# Side-chain replacements in a nanobody against RelE

The starting design was a 122-residue nanobody modelled against a helical face and adjoining strand of RelE, an addiction module toxin from the Terrabacteria group. All structures and outcomes here came from computational prediction, with no assay behind them.

Target sequence: MPEFQLVPSKRFEDDFRELPKKIQSQVLKALDRIKTDPYHGQKLRGVKIGQYRYRVGDYRIRYDIERLAIYLHVVRHRSEVYRK

Starting design: QLQLVESGGGLVQPGGSLRLSCAASGFILVLYPMAWVRQPHGKGLEYIATIDTNESNKWYSDSVKGRFTISRDNAKNTLYLQMNSLKPEDTAMYYCAKTKGTARSRSQIEYKGQGTQVTVSS

Structure prediction before any mutation:
Amino acid sequence: MPEFQLVPSKRFEDDFRELPKKIQSQVLKALDRIKTDPYHGQKLRGVKIGQYRYRVGDYRIRYDIERLAIYLHVVRHRSEVYRK
Amino acid sequence: QLQLVESGGGLVQPGGSLRLSCAASGFILVLYPMAWVRQPHGKGLEYIATIDTNESNKWYSDSVKGRFTISRDNAKNTLYLQMNSLKPEDTAMYYCAKTKGTARSRSQIEYKGQGTQVTVSS
């Protein structure tokens, strides 16, 4: 079986660092599921970067899949997406 | 600034144990695959253990399987290698590495620390 590899961006790291500890734990579990089946995330149409979205409570992980790499871009509260 | 600082090496008799530590700064260790690699004097680098972001996804080389345990502490941002039943063949410089993935090649290493020496000798 091919093995996917997570590739966090610097921005993803900064977002992760600022999350509440409970949410950090939930995000780590979500990353394990994304790594196991990255296509389970919601594919968004009409965007060039972060085409996949994975829900973690009120937070969203945005990522892209390139061959066997999963590029993690951001993890933001759902309300913050509209501000940026 | 990314930094990996290994410690815990030393001189130990055959059959002994050591615990290596690798303190990371400049990145969040739990978000990346990590490895322990070693280099015996005058020889190339050898992967001995890897750990993925999924803690249950660990790999050990046949030469250390059953004797060494890779682990990490997310609160301390630190990677560990517990080494038991040490043999003279385990004598090497041991390095902590941040890797691109869990494939075990030199090209997968993004960063490697300066290493800690382990010497197993009577």
């Amino acid at each position: 079986m091919p093995e996917f590899q997570l590739v966090p961006s610097k921005r993803f790291e900064d977002d992760f660092r600022e999350l509440p500890k409970k949410i950090q734990s939930q995000v780590l579990k979500a990353l394990d599921r994304i790594k196991t089946d990255p296509y389970h995330g919601q594919k968004l149409r009409g965007v060039k970067i972060g085409q996949y979205r994975y829900r973690v409570g009120d937070y969203r992980i945005r990522y892209d899949i390139e061959r066997l790499a999963i590029y993690l871009h951001v993890v933001r509260h759902r309300s913050e997406v509209y501000r940026k | 600034q990314l930094q990996l600082v290994e410690s815990g090496g030393g001189l130990v008799q055959p059959g002994g144990s050591l615990r290596l530590s690798c303190a990371a700064s400049g990145f969040i260790l739990v978000l990346y695959p990590m490895a322990w690699v070693r280099q015996p004097h005058g020889k190339g680098l050898e992967y001995i253990a890897t750990i993925d972001t999924n803690e249950s996804n660990k790999w050990y080389s046949d030469s250390v399987k059953g004797r060494f345990t890779i682990s990490r502490d997310n609160a301390k941002n630190t990677l560990y290698l517990q080494m038991n039943s040490l043999k003279p063949e385990d004598t090497a410089m041991y390095y902590c590495a941040k890797t691109k993935g869990t494939a075990r090649s030199r090209s997968q290493i993004e960063y490697k620390g300066q290493g800690t020496q382990v010497t197993v000798s009577s």

Numbering ran sequentially along each chain, without an antibody scheme. In the binder's CDR1 loop, Ile28, Val30, Leu31 and Tyr32 covered a patch formed by target Pro8, Phe12, Glu13, Phe16, Arg17 and Leu28. In CDR2, Asp52 formed a salt bridge with target Lys35, Thr53 rested on target Leu6, and Asn54 hydrogen-bonded to target Asp32. Binder Asn57 and the CDR3 residue Thr102 both hydrogen-bonded to target Glu3. This design was the first reference, the running best from which each candidate was made and against which it was compared.

## CDR1 and the base of CDR3

Replacing binder Leu31 with Ile made predicted binding far weaker. Leucine had nestled against target Phe12, Glu13 and Phe16, whereas the candidate could not be placed reliably. Since the two side chains are alike in size and hydrophobicity, shape probably mattered: isoleucine branches nearer the backbone.

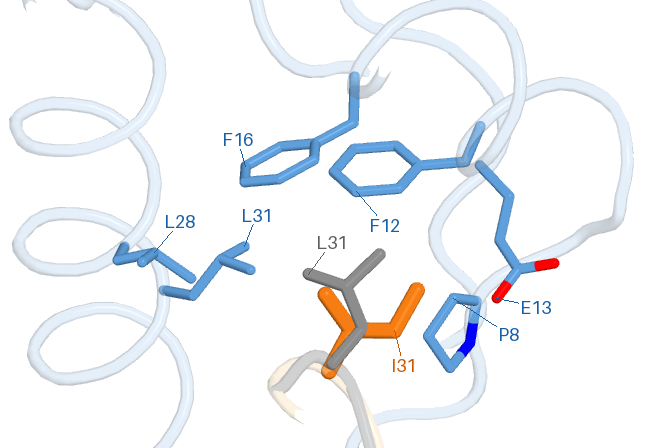
Leu31 to Ile, laid onto the reference pose, with the old side chain gray, the new one orange, and target residues including Phe12, Glu13 and Phe16 blue. Each close-up shows one of several predicted models, with close polar atoms joined by dashes; the description keeps to bonds found in a majority of the models.

The candidate with binder Gly26 changed to His ranked lower. Glycine had only grazed target Glu13. Histidine made a backbone hydrogen bond to target Arg17, but the nanobody also sat differently, so the loss could not be traced to one contact.

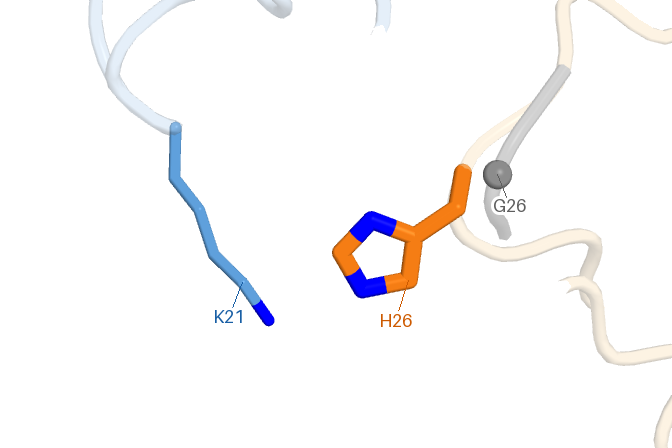
Gly26 to His near target Lys21, with the old binder laid onto the new pose.

Binder Lys100 to Leu was predicted to be harmless. A glancing contact with target Leu6 became an equally faint one with Gln5. Elsewhere, binder Ile28 lost its backbone hydrogen bond and Asp52 and Thr53 lost packing, at no evident cost. The replacement was not carried forward.

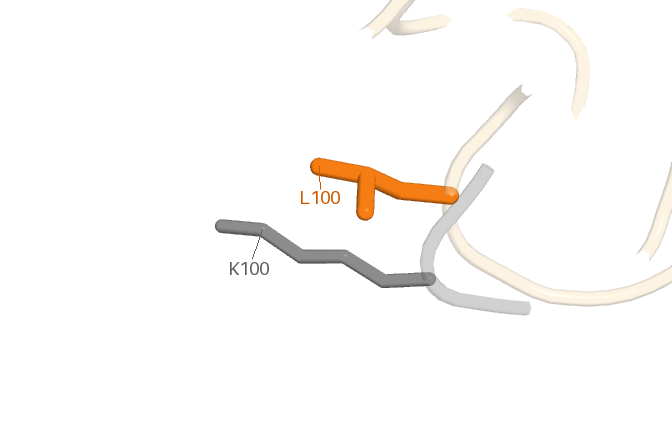
Lys100 to Leu, with no target residue near enough to be drawn.

Changing binder Tyr32 to Thr left the ranking about the same. Tyrosine had lain against target Pro8 and Glu13 and hydrogen-bonded to the latter, while threonine made no lasting contact. Gains elsewhere may have compensated, including binder Val30 against target Phe16 and a hydrogen bond from binder Asn74 to target Gln24. The reference kept Tyr32.

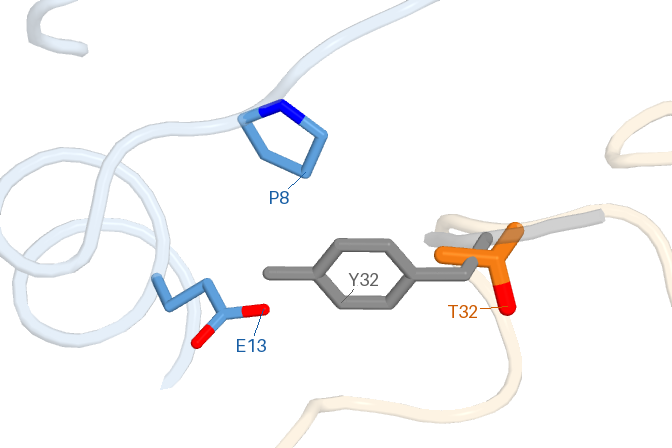
Tyr32 to Thr beside target Pro8 and Glu13.

Binder Leu31 to Lys had a large negative predicted effect. Leucine's fit against target Phe12, Glu13 and Phe16 gave way to a complex with no dependable arrangement. Burying a charge beside two aromatic rings was probably costly, even with a glutamate nearby.

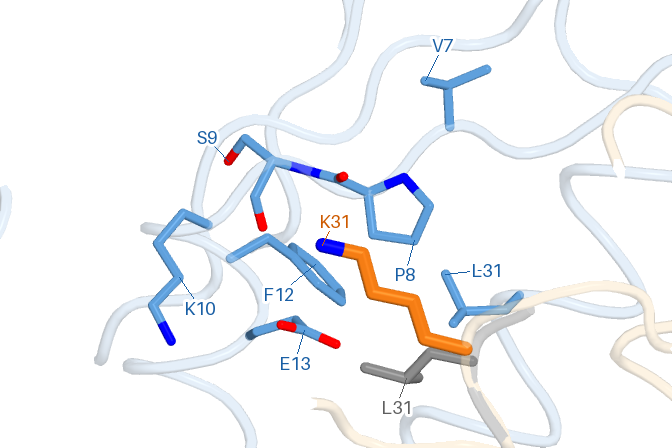
Leu31 to Lys, laid onto the reference pose, near target residues including Pro8, Phe12 and Glu13.

With binder Ile28 changed to Val, the modelled interaction got stronger. Isoleucine had leaned on target Phe16 and Arg17, with a backbone hydrogen bond to Glu13; valine sat against Glu13 and Phe16. Binder Val30 also reached target Phe16, and binder Asn74 hydrogen-bonded to target Gln24. The smaller side chain may have let the loop settle better, although those same two gains had accompanied Thr32 without a net benefit. This candidate became the reference.

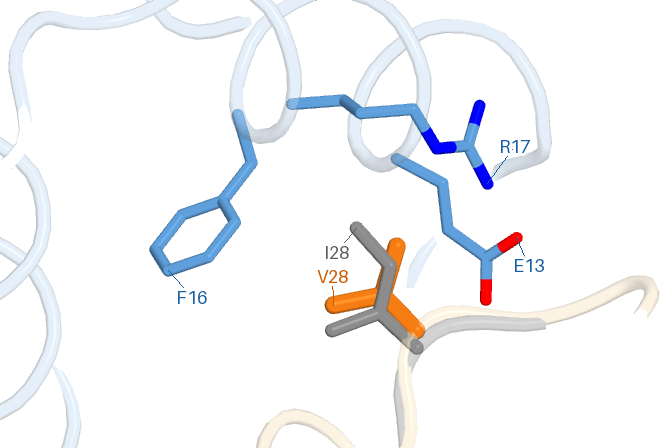
Ile28 to Val beside target Glu13, Phe16 and Arg17.

Binder Val28 to Glu was predicted to be harmful. Glutamate formed a salt bridge with target Arg17 but gave up valine's packing against Glu13 and Phe16. Binder Asp52 and Thr53 also lost packing, and Asn74 its hydrogen bond. The new charge pair apparently did not repay these losses.

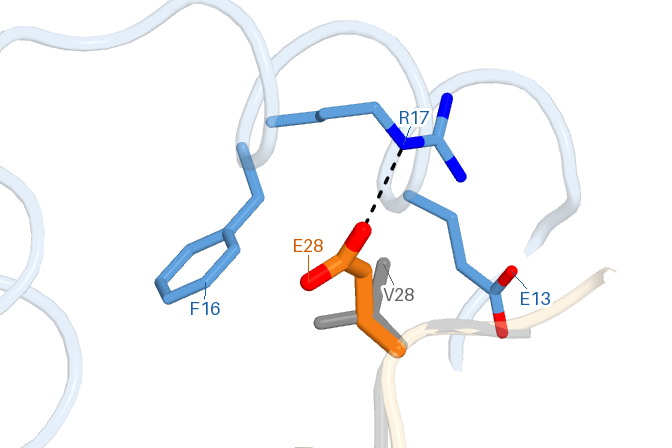
Val28 to Glu with target Glu13, Phe16 and Arg17.

## CDR3 and the target's N-terminal segment

Predicted binding was stronger when binder Gly101 became Thr. Glycine had scarcely reached target Gln5, whereas threonine lay against both Glu3 and Gln5. Its neighbours engaged too: binder Lys100 met target Gln5, and binder Thr102 added a backbone hydrogen bond to target Glu3. A side chain with more surface and less backbone freedom plausibly steadied the loop. That seemed to outweigh lost packing at binder Asp52 and Thr53, and the approach of Asp52 to the like-charged target Asp32. Thr101 joined Val28 in the reference.

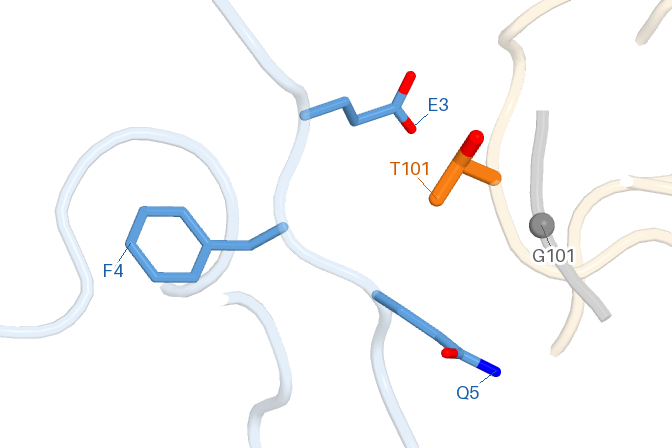
Gly101 to Thr beside target Glu3, Phe4 and Gln5.

Replacing binder Thr102 with Ile weakened the modelled interaction. Threonine had held target Glu3 through packing and both side-chain and backbone hydrogen bonds, but isoleucine only brushed it. Both residues are beta-branched, which pointed to the missing hydroxyl or the added bulk.

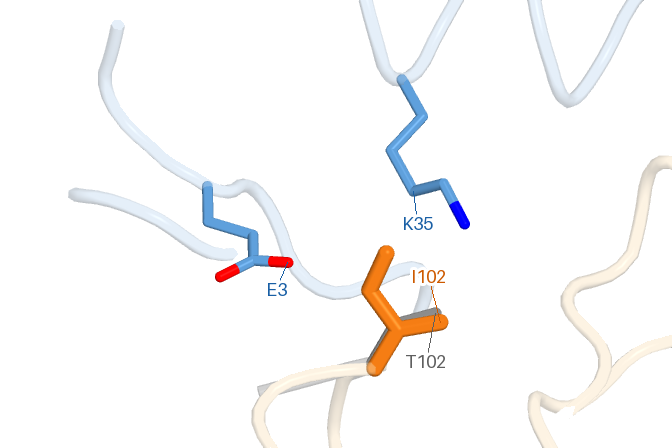
Thr102 to Ile near target Glu3 and Lys35.

Binder Thr102 to His ranked lower as well. Although histidine can donate a hydrogen bond, it retained only marginal contact with target Glu3. Polarity alone seemed insufficient, and threonine's short reach probably put its hydroxyl where the glutamate could use it.

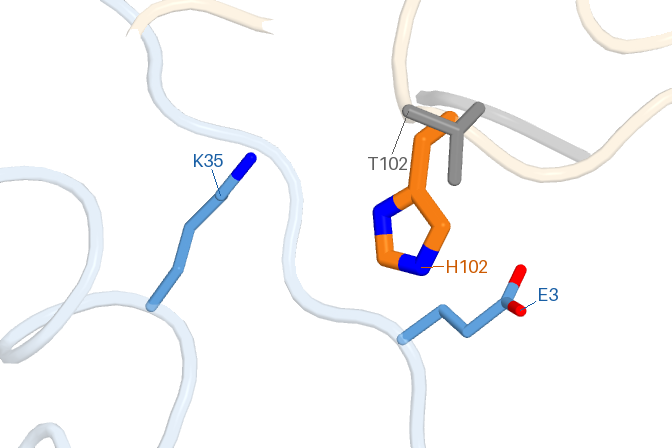
Thr102 to His near target Glu3 and Lys35.

## CDR1 beside the target helix

The predicted effect of binder Val28 to Trp was negative. In the current reference, valine touched target Glu13, Phe16 and Arg17. Tryptophan kept Glu13 and Arg17 and made a backbone hydrogen bond to Glu13, but lost Phe16, while binder Asn74 let go of target Gln24. Glutamate had shared both losses, suggesting that a compact side chain suited this spot.

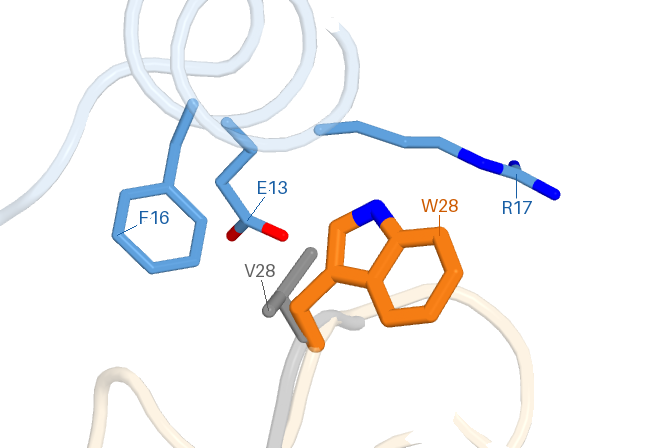
Val28 to Trp beside target Glu13, Phe16 and Arg17.

## CDR3 along target Glu3 and Gln5

Changing binder Lys100 to Ser made predicted binding much weaker. Lysine had rested on target Gln5, which serine hardly reached. Binder Thr101 also lost its packing against target Glu3, and Thr102 its backbone hydrogen bond there. A longer side chain may have supported the whole stretch. Leucine's earlier neutrality fitted that reading, though it was tested before Thr101 was present.

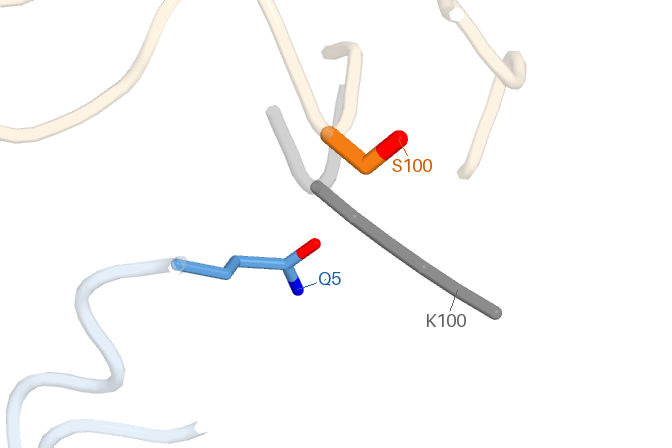
Lys100 to Ser beside target Gln5.

The candidate carrying binder Thr101 to Lys ranked lower. Threonine's packing against target Glu3 and Gln5 dwindled to a light touch on Gln5, and no salt bridge formed with Glu3. Binder Thr53 regained target Leu6, but binder Lys100 and Thr102 lost contacts. A long, flexible side chain seemed less able to seat the loop.

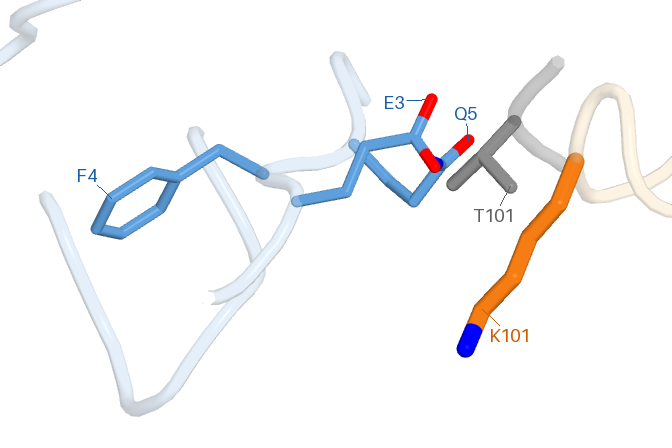
Thr101 to Lys with target Glu3, Phe4 and Gln5.

Binder Ala103 to His was predicted to be harmful. Alanine had only skimmed target Glu3, while histidine hydrogen-bonded to it. The contacts did not explain this result.

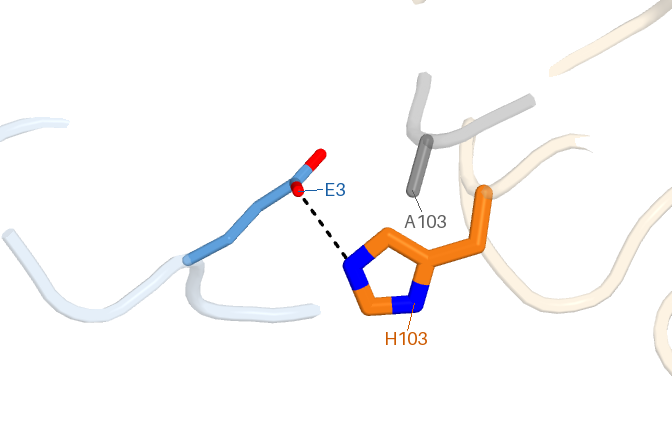
Ala103 to His beside target Glu3.

## CDR1 and CDR2 across the helices and strand

The modelled interaction became far weaker with binder Leu31 changed to Ser. In place of leucine's contacts with target Phe12, Glu13 and Phe16, serine touched Pro8 and hydrogen-bonded to the Leu6 backbone, with the nanobody in a different pose. Together with the Ile and Lys candidates, this suggested that the aromatic patch needed both leucine's hydrophobicity and its shape.

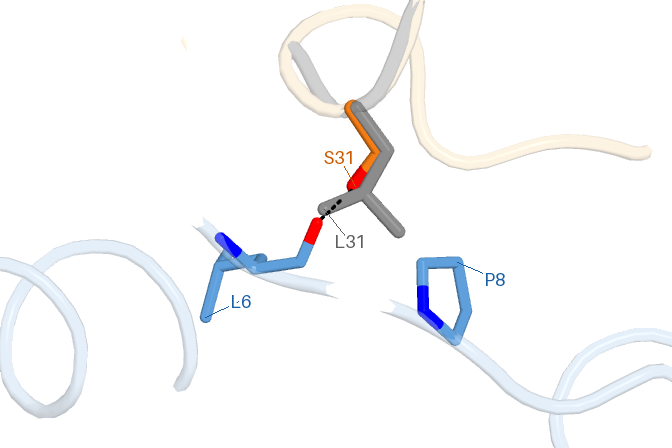
Leu31 to Ser near target Leu6 and Pro8, with the old binder laid onto the new pose.

Binder Thr53 to Val was predicted to be helpful. Threonine had been only loosely in touch with target Leu6, Leu28 and Asp32, whereas valine packed against target Leu6, Leu31 and Asp32. Exchanging a hydroxyl for a methyl preserved the shape and probably made a better match for this leucine-rich surface. Val53 was carried into the reference.

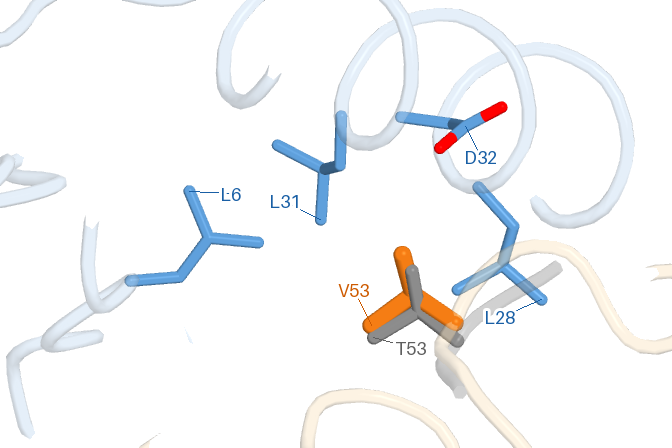
Thr53 to Val among target Leu6, Leu28, Leu31 and Asp32.

Predicted binding was essentially unchanged by binder Val28 to Thr. Threonine kept the backbone hydrogen bond to target Glu13 and the contact with Phe16, and traded packing against Glu13 and Arg17 for hydrogen bonds to both. Binder Asn57 also gained a hydrogen bond to target Asp32. The charged neighbours apparently accommodated a hydroxyl better than the leucines around binder position 53 had. The reference kept Val28.

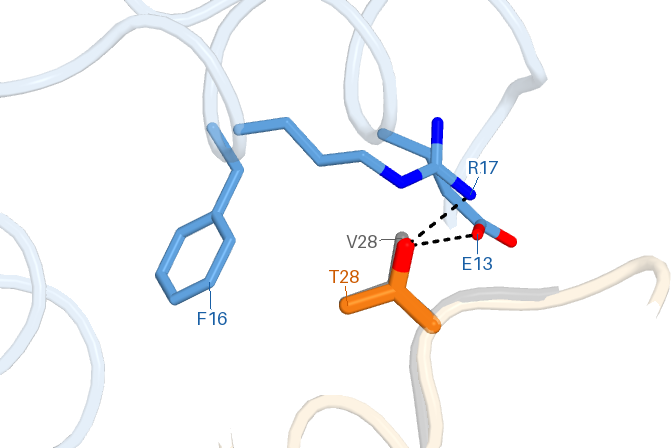
Val28 to Thr beside target Glu13, Phe16 and Arg17.

## The whole interface

The best design overall combined Ile28 to Val, Thr53 to Val and Gly101 to Thr. It ranked far higher than the start, and its interface was predicted with confidence.

Final design: QLQLVESGGGLVQPGGSLRLSCAASGFVLVLYPMAWVRQPHGKGLEYIATIDVNESNKWYSDSVKGRFTISRDNAKNTLYLQMNSLKPEDTAMYYCAKTKTTARSRSQIEYKGQGTQVTVSS

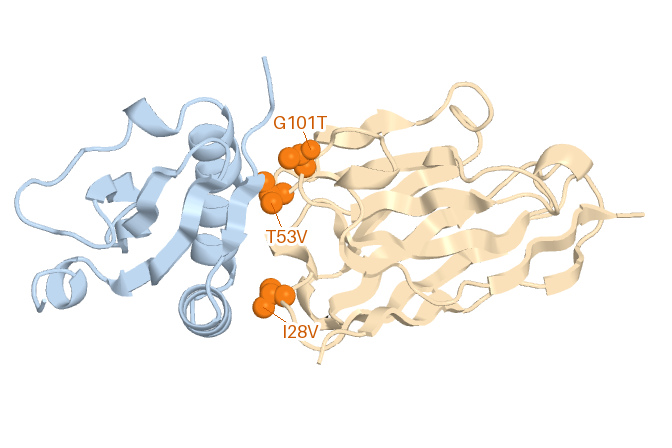
The final complex, with the target pale blue, the binder pale orange, and side chains that differ from the start as orange spheres.

On the target's helical face, the predictions favored closely fitted side chains: leucine at binder position 31 against target Phe12 and Phe16, a small beta-branched valine or threonine at 28, and valine at 53 against the target's leucines. Along target Glu3 and Gln5, they favored threonine at binder position 101 for packing and at 102 for hydrogen bonding, supported by the long side chain of Lys100. Binder position 32 tolerated threonine in the starting design.

The predictions argued against Ile, Lys or Ser at binder position 31, bulky or acidic residues at 28, serine at 100, and the larger side chains tried at 26 and 101 to 103. A new salt bridge or hydrogen bond was not favored when it came at the expense of packing against target Phe16.